A nanobody against a Rhizopus SAM domain

A phenylalanine, flanked by a valine and an isoleucine, marks a helical face of the SAM domain-containing protein from Rhizopus. That face was the site for a 112-residue nanobody. Nothing was measured experimentally; the structures and binding effects are all computational predictions.

Target sequence: MEEEFCCNCDSYSKHYEFEGKKQIEVFLDIHDLSQYYDTFINEGFDRILSLLDITESDLISLNVKRGHRRLLQRAIATVRGVPVSTPIIILPY

Starting nanobody: EVQLVESGGGLVQAGGSLRLSCVASGIPLNFGMQAWYRQPPGNERDWVATILDENTLYADSVKGRFTVSRDNAKNTLYLQMNSLEPEDTATYYCWDLKRDIWGQGTLVTVSS

The predicted pose of the binder on its target:
Amino acid sequence: MEEEFCCNCDSYSKHYEFEGKKQIEVFLDIHDLSQYYDTFINEGFDRILSLLDITESDLISLNVKRGHRRLLQRAIATVRGVPVSTPIIILPY
Amino acid sequence: EVQLVESGGGLVQAGGSLRLSCVASGIPLNFGMQAWYRQPPGNERDWVATILDENTLYADSVKGRFTVSRDNAKNTLYLQMNSLEPEDTATYYCWDLKRDIWGQGTLVTVSS
């Protein structure tokens, strides 16, 4: 009985999209980077796994300020398990 | 194999407390981002709380009542729920960023 509500929801696929966007929103909020939310969503960075693969080149093209790029890159490294004692290497591309 | 298993749900009186657990196997939770979501009966899944490394963030509806925490030695995520209200009735799910996976959920029912 309870399973039928999820299966019959016309917005079922939109639920998973909403959850992905919420995860992006929370990730940015934690790091005080919410100003970039619309920019990231509009460019299709609306799943947390795709945001984790964002490159320096992507961030430059999206006009993310240099210091904010470093903050985001450190945050991504942290969630991937890289210790804070390990320097972040920023690739030019 | 990678999975998350929630436990600790049940029936509790309004004003009561409950602690949910989410045990991860096949993937370490340390340093990561995990969250609790809930799905009230017949409704959409709502965000509840997130832990990212040392930082926590909460939905307004649960601030001051719920606490998310992680025990890295036990590879377990917790949700301490205090001052429970009937509107907290839902199936609670844990989520992990690293593999983008969800647990199967644990039902919490808060009676008035």
């Amino acid at each position: 009985m309870e399973e039928e509500f999820c299966c019959n929801c016309d917005s079922y696929s939109k639920h998973y999209e909403f959850e992905g966007k919420k995860q992006i929103e929370v990730f940015l909020d934690i790091h005080d980077l919410s100003q970039y939310y619309d920019t990231f969503i509009n460019e299709g960075f609306d799943r947390i796994l795709s945001l984790l693969d964002i490159t320096e080149s992507d961030l430059i093209s999206l006009n993310v300020k240099r210091g904010h790029r470093r903050l985001l890159q450190r945050a991504i490294a942290t969630v991937r398990g890289v210790p804070v004692s390990t320097p972040i290497i920023i690739l030019p591309y | 194999e990678v999975q998350l298993v929630e436990s600790g749900g049940g029936l509790v009186q309004a004003g009561g407390s409950l602690r949910l657990s989410c045990v991860a196997s096949g993937i370490p939770l340390n340093f990561g981002m995990q969250a609790w979501y809930r799905q009230p009966p017949g409704n959409e899944r709502d965000w509840v709380a997130t832990i990212l490394d040392e930082n926590t963030l909460y939905a307004d509806s649960v601030k001051g009542r719920f606490t998310v925490s992680r025990d890295n030695a036990k590879n377990t995520l917790y949700l301490q729920m205090n001052s429970l209200e009937p509107e907290d009735t839902a199936t609670y799910y844990c989520w992990d960023l690293k593999r983008d996976i969800w647990g199967q959920g644990t039902l919490v029912t808060v009676s008035s």

Numbering runs sequentially along each chain, not by an antibody scheme. The phenylalanine is the target's Phe27, and its neighbours are Val26 and Ile30. Every substitution was in the nanobody, and each candidate was built on and compared with the reference, the best design up to that point.

With Gly32Pro + Thr50Asn, predicted binding went down. Gly32 in CDR1 had grazed the target's Val79, and Thr50 in CDR2 had rested on its Val26. The candidate had no reliable pose, so neither the stiffer backbone nor the larger amide could be singled out.

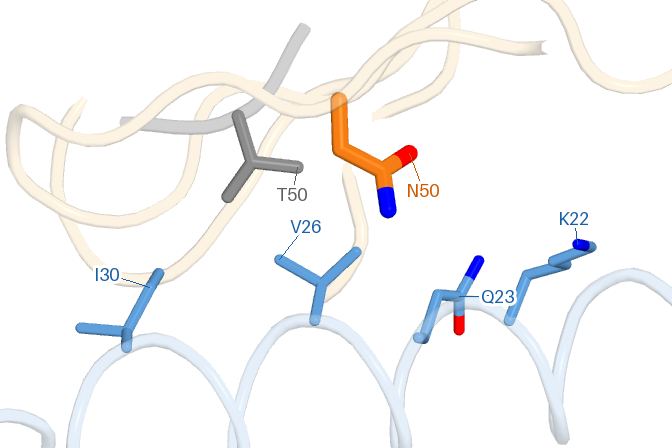
Thr50Asn near target Lys22, Gln23, Val26 and Ile30, with the old side chain gray, the new one orange and target residues blue. Only one of the repeated predictions is pictured each time, with dashes for its possible hydrogen bonds; some don't hold up in repeat predictions, and the text doesn't count them.

According to the prediction, Thr50Glu + Trp95Tyr made the nanobody worse at holding the target. Trp95 in CDR3 had lain against the target's Gln23 and Ile48. A smaller ring there, or a charge facing the target's Val26, could have hurt, but no dependable pose emerged.

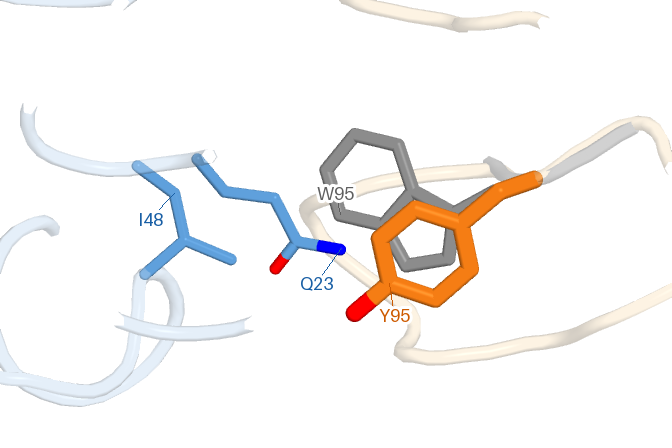
Trp95Tyr, laid onto the reference pose, with target Gln23 and Ile48.

For Gly32Ser + Asp53Ser, the modelled hold was looser. Asp53 in CDR2 had touched the target's Thr78, beside the Val79 that Gly32 skimmed. The new pose was uncertain, leaving the loss unexplained.

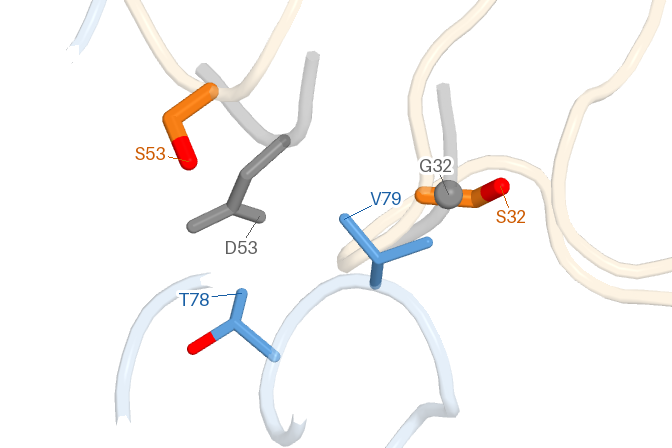
Gly32Ser + Asp53Ser with target Thr78 and Val79.

Predicted binding fell with Met33Trp. The flexible CDR1 methionine had leaned on the target's Phe27. A rigid indole may not have fitted the same space, though there was no trustworthy pose to inspect.

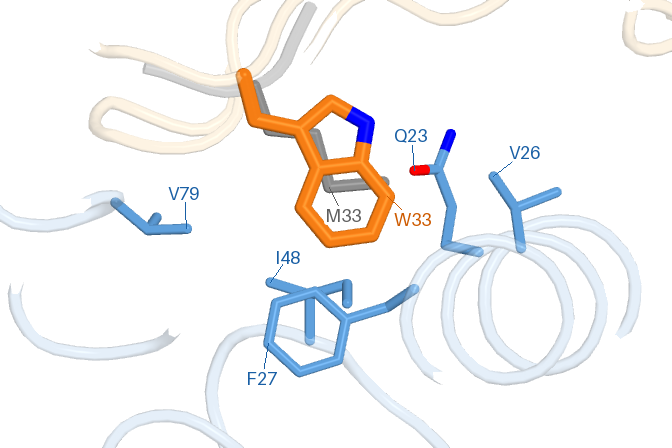
Met33Trp among target Gln23, Val26, Phe27, Ile48 and Val79.

Leu52Ala + Leu57Phe, both in CDR2, was predicted to make a poorer binder. The nanobody's Leu52 had nestled among the target's Phe27, Ile30, His31 and Val79, while Leu57 met its Val26 and Asp29. The candidate found no convincing pose, and either lost bulk at 52 or added bulk at 57 could have been responsible.

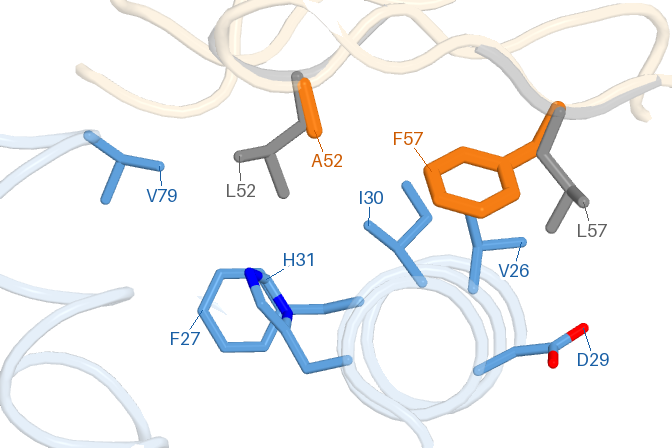
Leu52Ala + Leu57Phe, laid onto the reference pose, with target Val26, Phe27, Asp29, Ile30, His31 and Val79.

With Asn55Lys, the computed hold was tighter. This CDR2 position touched the target's Ile30 before and after, while the nanobody's Asp53 lost contact with target Thr78. Lysine's longer hydrocarbon stem may suit an isoleucine, but the contacts did not clearly explain the gain. This candidate became the reference.

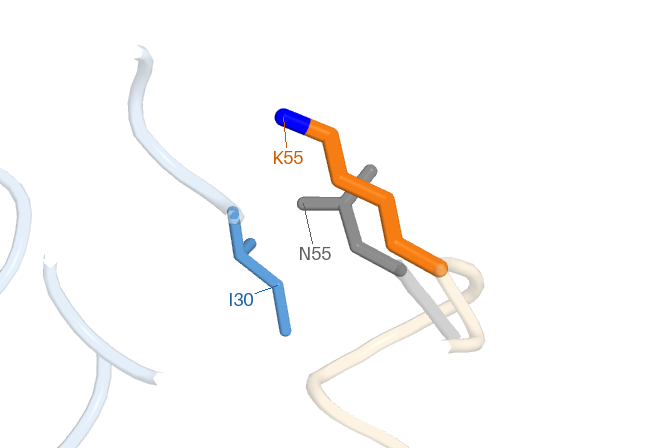
Asn55Lys beside target Ile30.

Leu57Lys sent predicted binding up. In the reference, Leu57 lay against the target's Asp29 and Ile30. Lysine kept those contacts and added a salt bridge to Asp29, probably because it offers both a nonpolar stem and a positive tip. It was carried forward alongside Lys55.

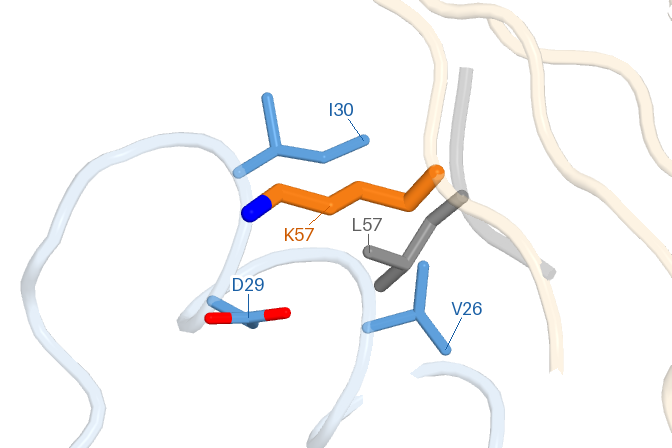
Leu57Lys with target Val26, Asp29 and Ile30.

By the prediction, Thr50Ser + Asp53Ser left the nanobody far worse at holding the target. Ser50 only brushed the target's Val26 and Ile30, Ser53 dropped the Thr78 contact that Asp53 had regained, and the pose moved. The nanobody's Met33 and Lys57 picked up contacts, but its Trp47, Leu52 and Leu97 parted from the target's Lys22, Phe27 and Leu52, respectively. This candidate alone could not apportion the damage.

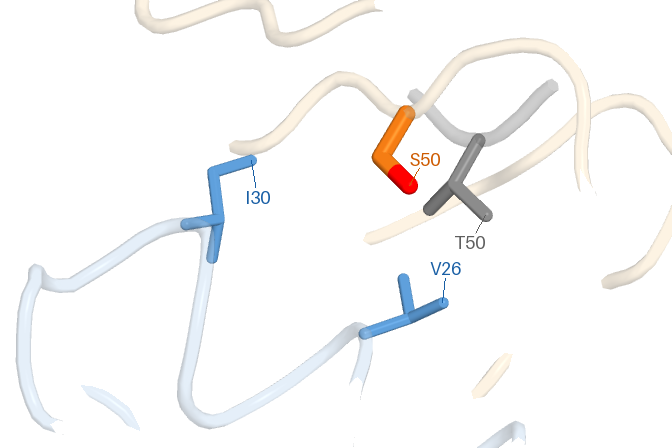
Thr50Ser with target Val26 and Ile30.

Under Leu52Pro, the modelled grip was far looser. The leucine had bridged the target's Phe27, Ile30 and Val79, and no reliable pose survived its replacement. Like the earlier alanine, proline lacks leucine's reach, and it may also have strained the loop.

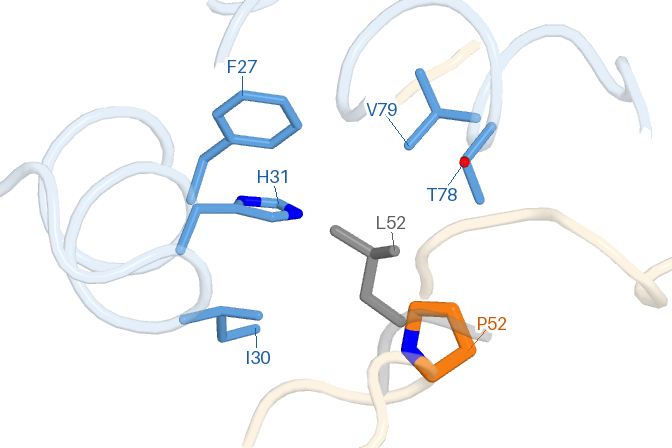
Leu52Pro, laid onto the reference pose, with target Phe27, Ile30, His31, Thr78 and Val79.

With Phe31Tyr, predicted binding stayed about where it was. This CDR1 ring had only skimmed the target's Thr78 and Val79, and tyrosine skimmed just Thr78. The extra hydroxyl apparently found nothing useful, and the reference stood.

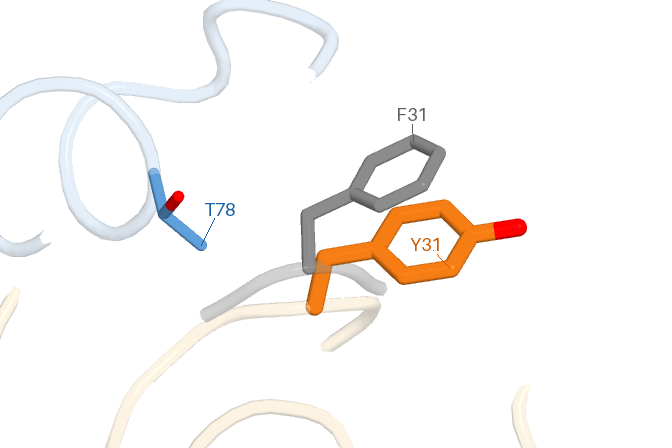
Phe31Tyr near target Thr78.

Lys57Glu was predicted to make the nanobody much worse at holding on. Glutamate touched the target's Val26 and Ile30, but replaced the salt bridge with a like charge near Asp29. New framework contacts, from Tyr37 to target Gln23 and Glu44 to target His15, did not compensate. Lysine above leucine above glutamate is the order expected if charge governs this position.

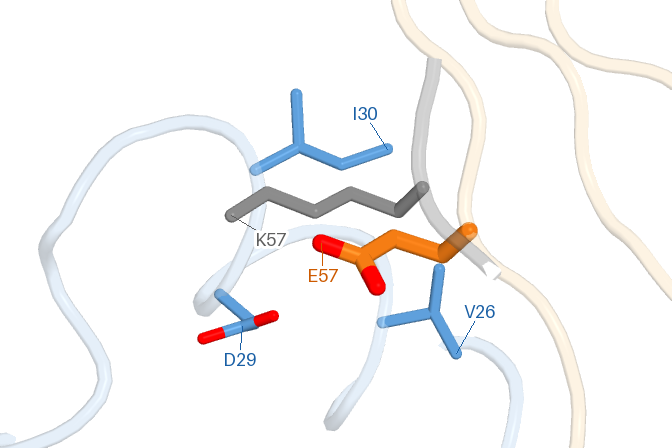
Lys57Glu with target Val26, Asp29 and Ile30.

For Phe31Pro, the computed hold was neither appreciably tighter nor looser. Proline traded the ring's faint contacts for one with the target's Gly81, while the nanobody's Leu52 slipped off target Phe27. The ring seemed dispensable, but the reference was retained.

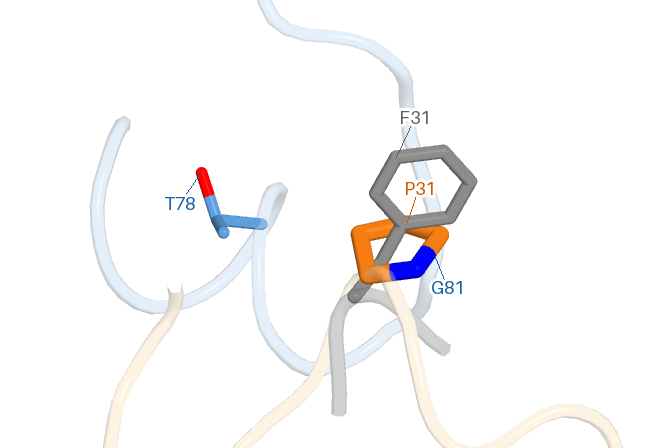
Phe31Pro with target Thr78 and Gly81.

Predicted binding dropped sharply with Met33Leu, and the pose became unreliable. Leucine is hydrophobic and similar in size, so the fit against the target's Phe27 probably depended on methionine's slender, unbranched shape.

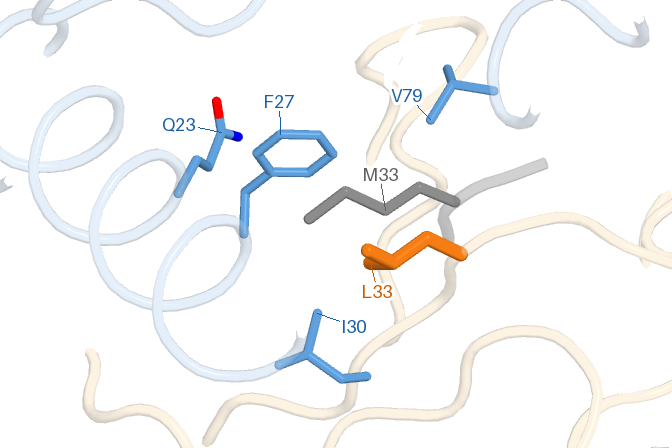
Met33Leu among target Gln23, Phe27, Ile30 and Val79.

According to the prediction, Thr50Val made a far poorer binder. Valine might seem a natural partner for the target's Val26, yet no credible pose resulted. Since it is essentially threonine with a methyl in place of the hydroxyl, that hydroxyl may matter, although the contacts showed no partner for it.

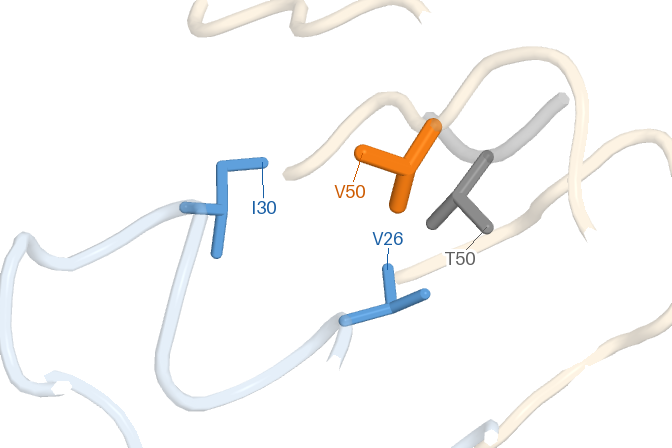
Thr50Val with target Val26 and Ile30.

With Met33Glu, the modelled hold loosened. Glutamate merely grazed the target's Phe27, Ile30 and His31, and the nanobody shifted, its Leu97 meeting Phe27 as its Leu52 left. An unbranched chain was apparently not enough; it needed to be nonpolar too.

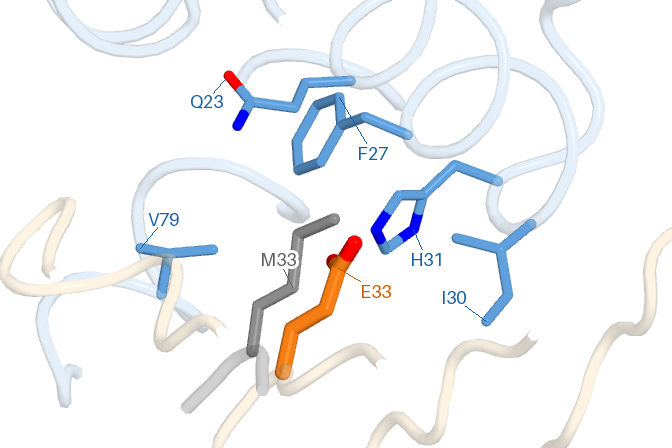
Met33Glu among target Gln23, Phe27, Ile30, His31 and Val79.

Predicted binding rose greatly with Phe31Asn + Leu97Ala. Asn31 just brushed the target's Thr78. Leu97 in CDR3 had pressed against the target's Ile48 and Leu52, whereas alanine touched these and nearby Leu49 and Val79 only lightly. Elsewhere, the nanobody's Met33 reached target Val79, Lys98 reached target Arg80, and Asp100 reached target Ile48. Shedding bulk may have let the loops settle closer, but neither substitution was tested alone. Both entered the reference.

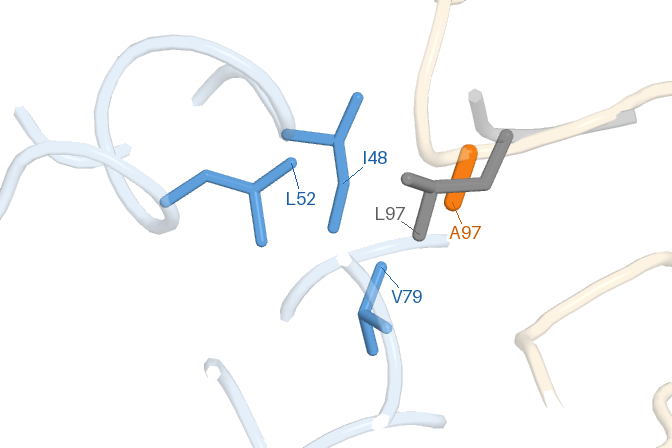
Leu97Ala with target Ile48, Leu52 and Val79.

Thr50Ser left the nanobody, by prediction, about equally good at holding the target, and the reference stood. Serine's contact with the target's Val26 was fainter, but Met33 now met that valine and Ala97 settled against target Ile48. Position 50 thus seemed to need a small side chain with a hydroxyl. The earlier loss with Thr50Ser + Asp53Ser pointed toward Asp53Ser or the combination, though the background had since changed.

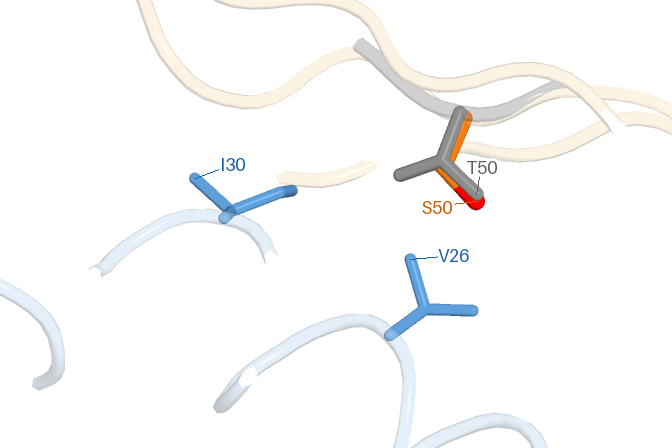
Thr50Ser with target Val26 and Ile30.

The best design carried Phe31Asn + Asn55Lys + Leu57Lys + Leu97Ala. It was predicted to bind far better than the start, with a confidently modelled interface.

Final nanobody: EVQLVESGGGLVQAGGSLRLSCVASGIPLNNGMQAWYRQPPGNERDWVATILDEKTKYADSVKGRFTVSRDNAKNTLYLQMNSLEPEDTATYYCWDAKRDIWGQGTLVTVSS

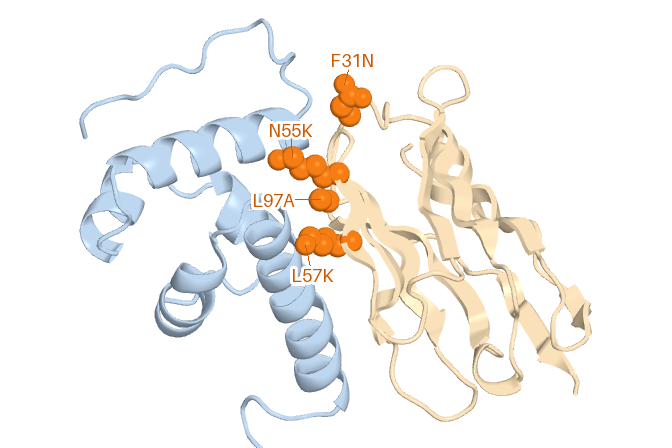
The final complex, with the target pale blue, the nanobody pale orange and side chains that differ from the start as orange spheres.

For this target, the predictions favored covering its Phe27, Ile30 and Val79 with a flexible methionine at nanobody position 33 and a leucine at 52. They favored threonine or serine at 50, facing the target's Val26, and lysines at 55 and 57, over its Ile30 and beside its Asp29. Position 31 tolerated varied side chains, and asparagine there did well together with alanine at 97.

Around this core, the nanobody's Trp47 covered target Lys22 and Val26, its Trp95 and Asp100 met the target's Ile48 region, and its Arg45 formed a salt bridge with target Glu19, though none was tested alone. The predictions argued against bulk, branching or negative charge at 33, valine at 50, proline at 52, and above all a negative charge at 57, where the target's Asp29 offered a partner for a positive one.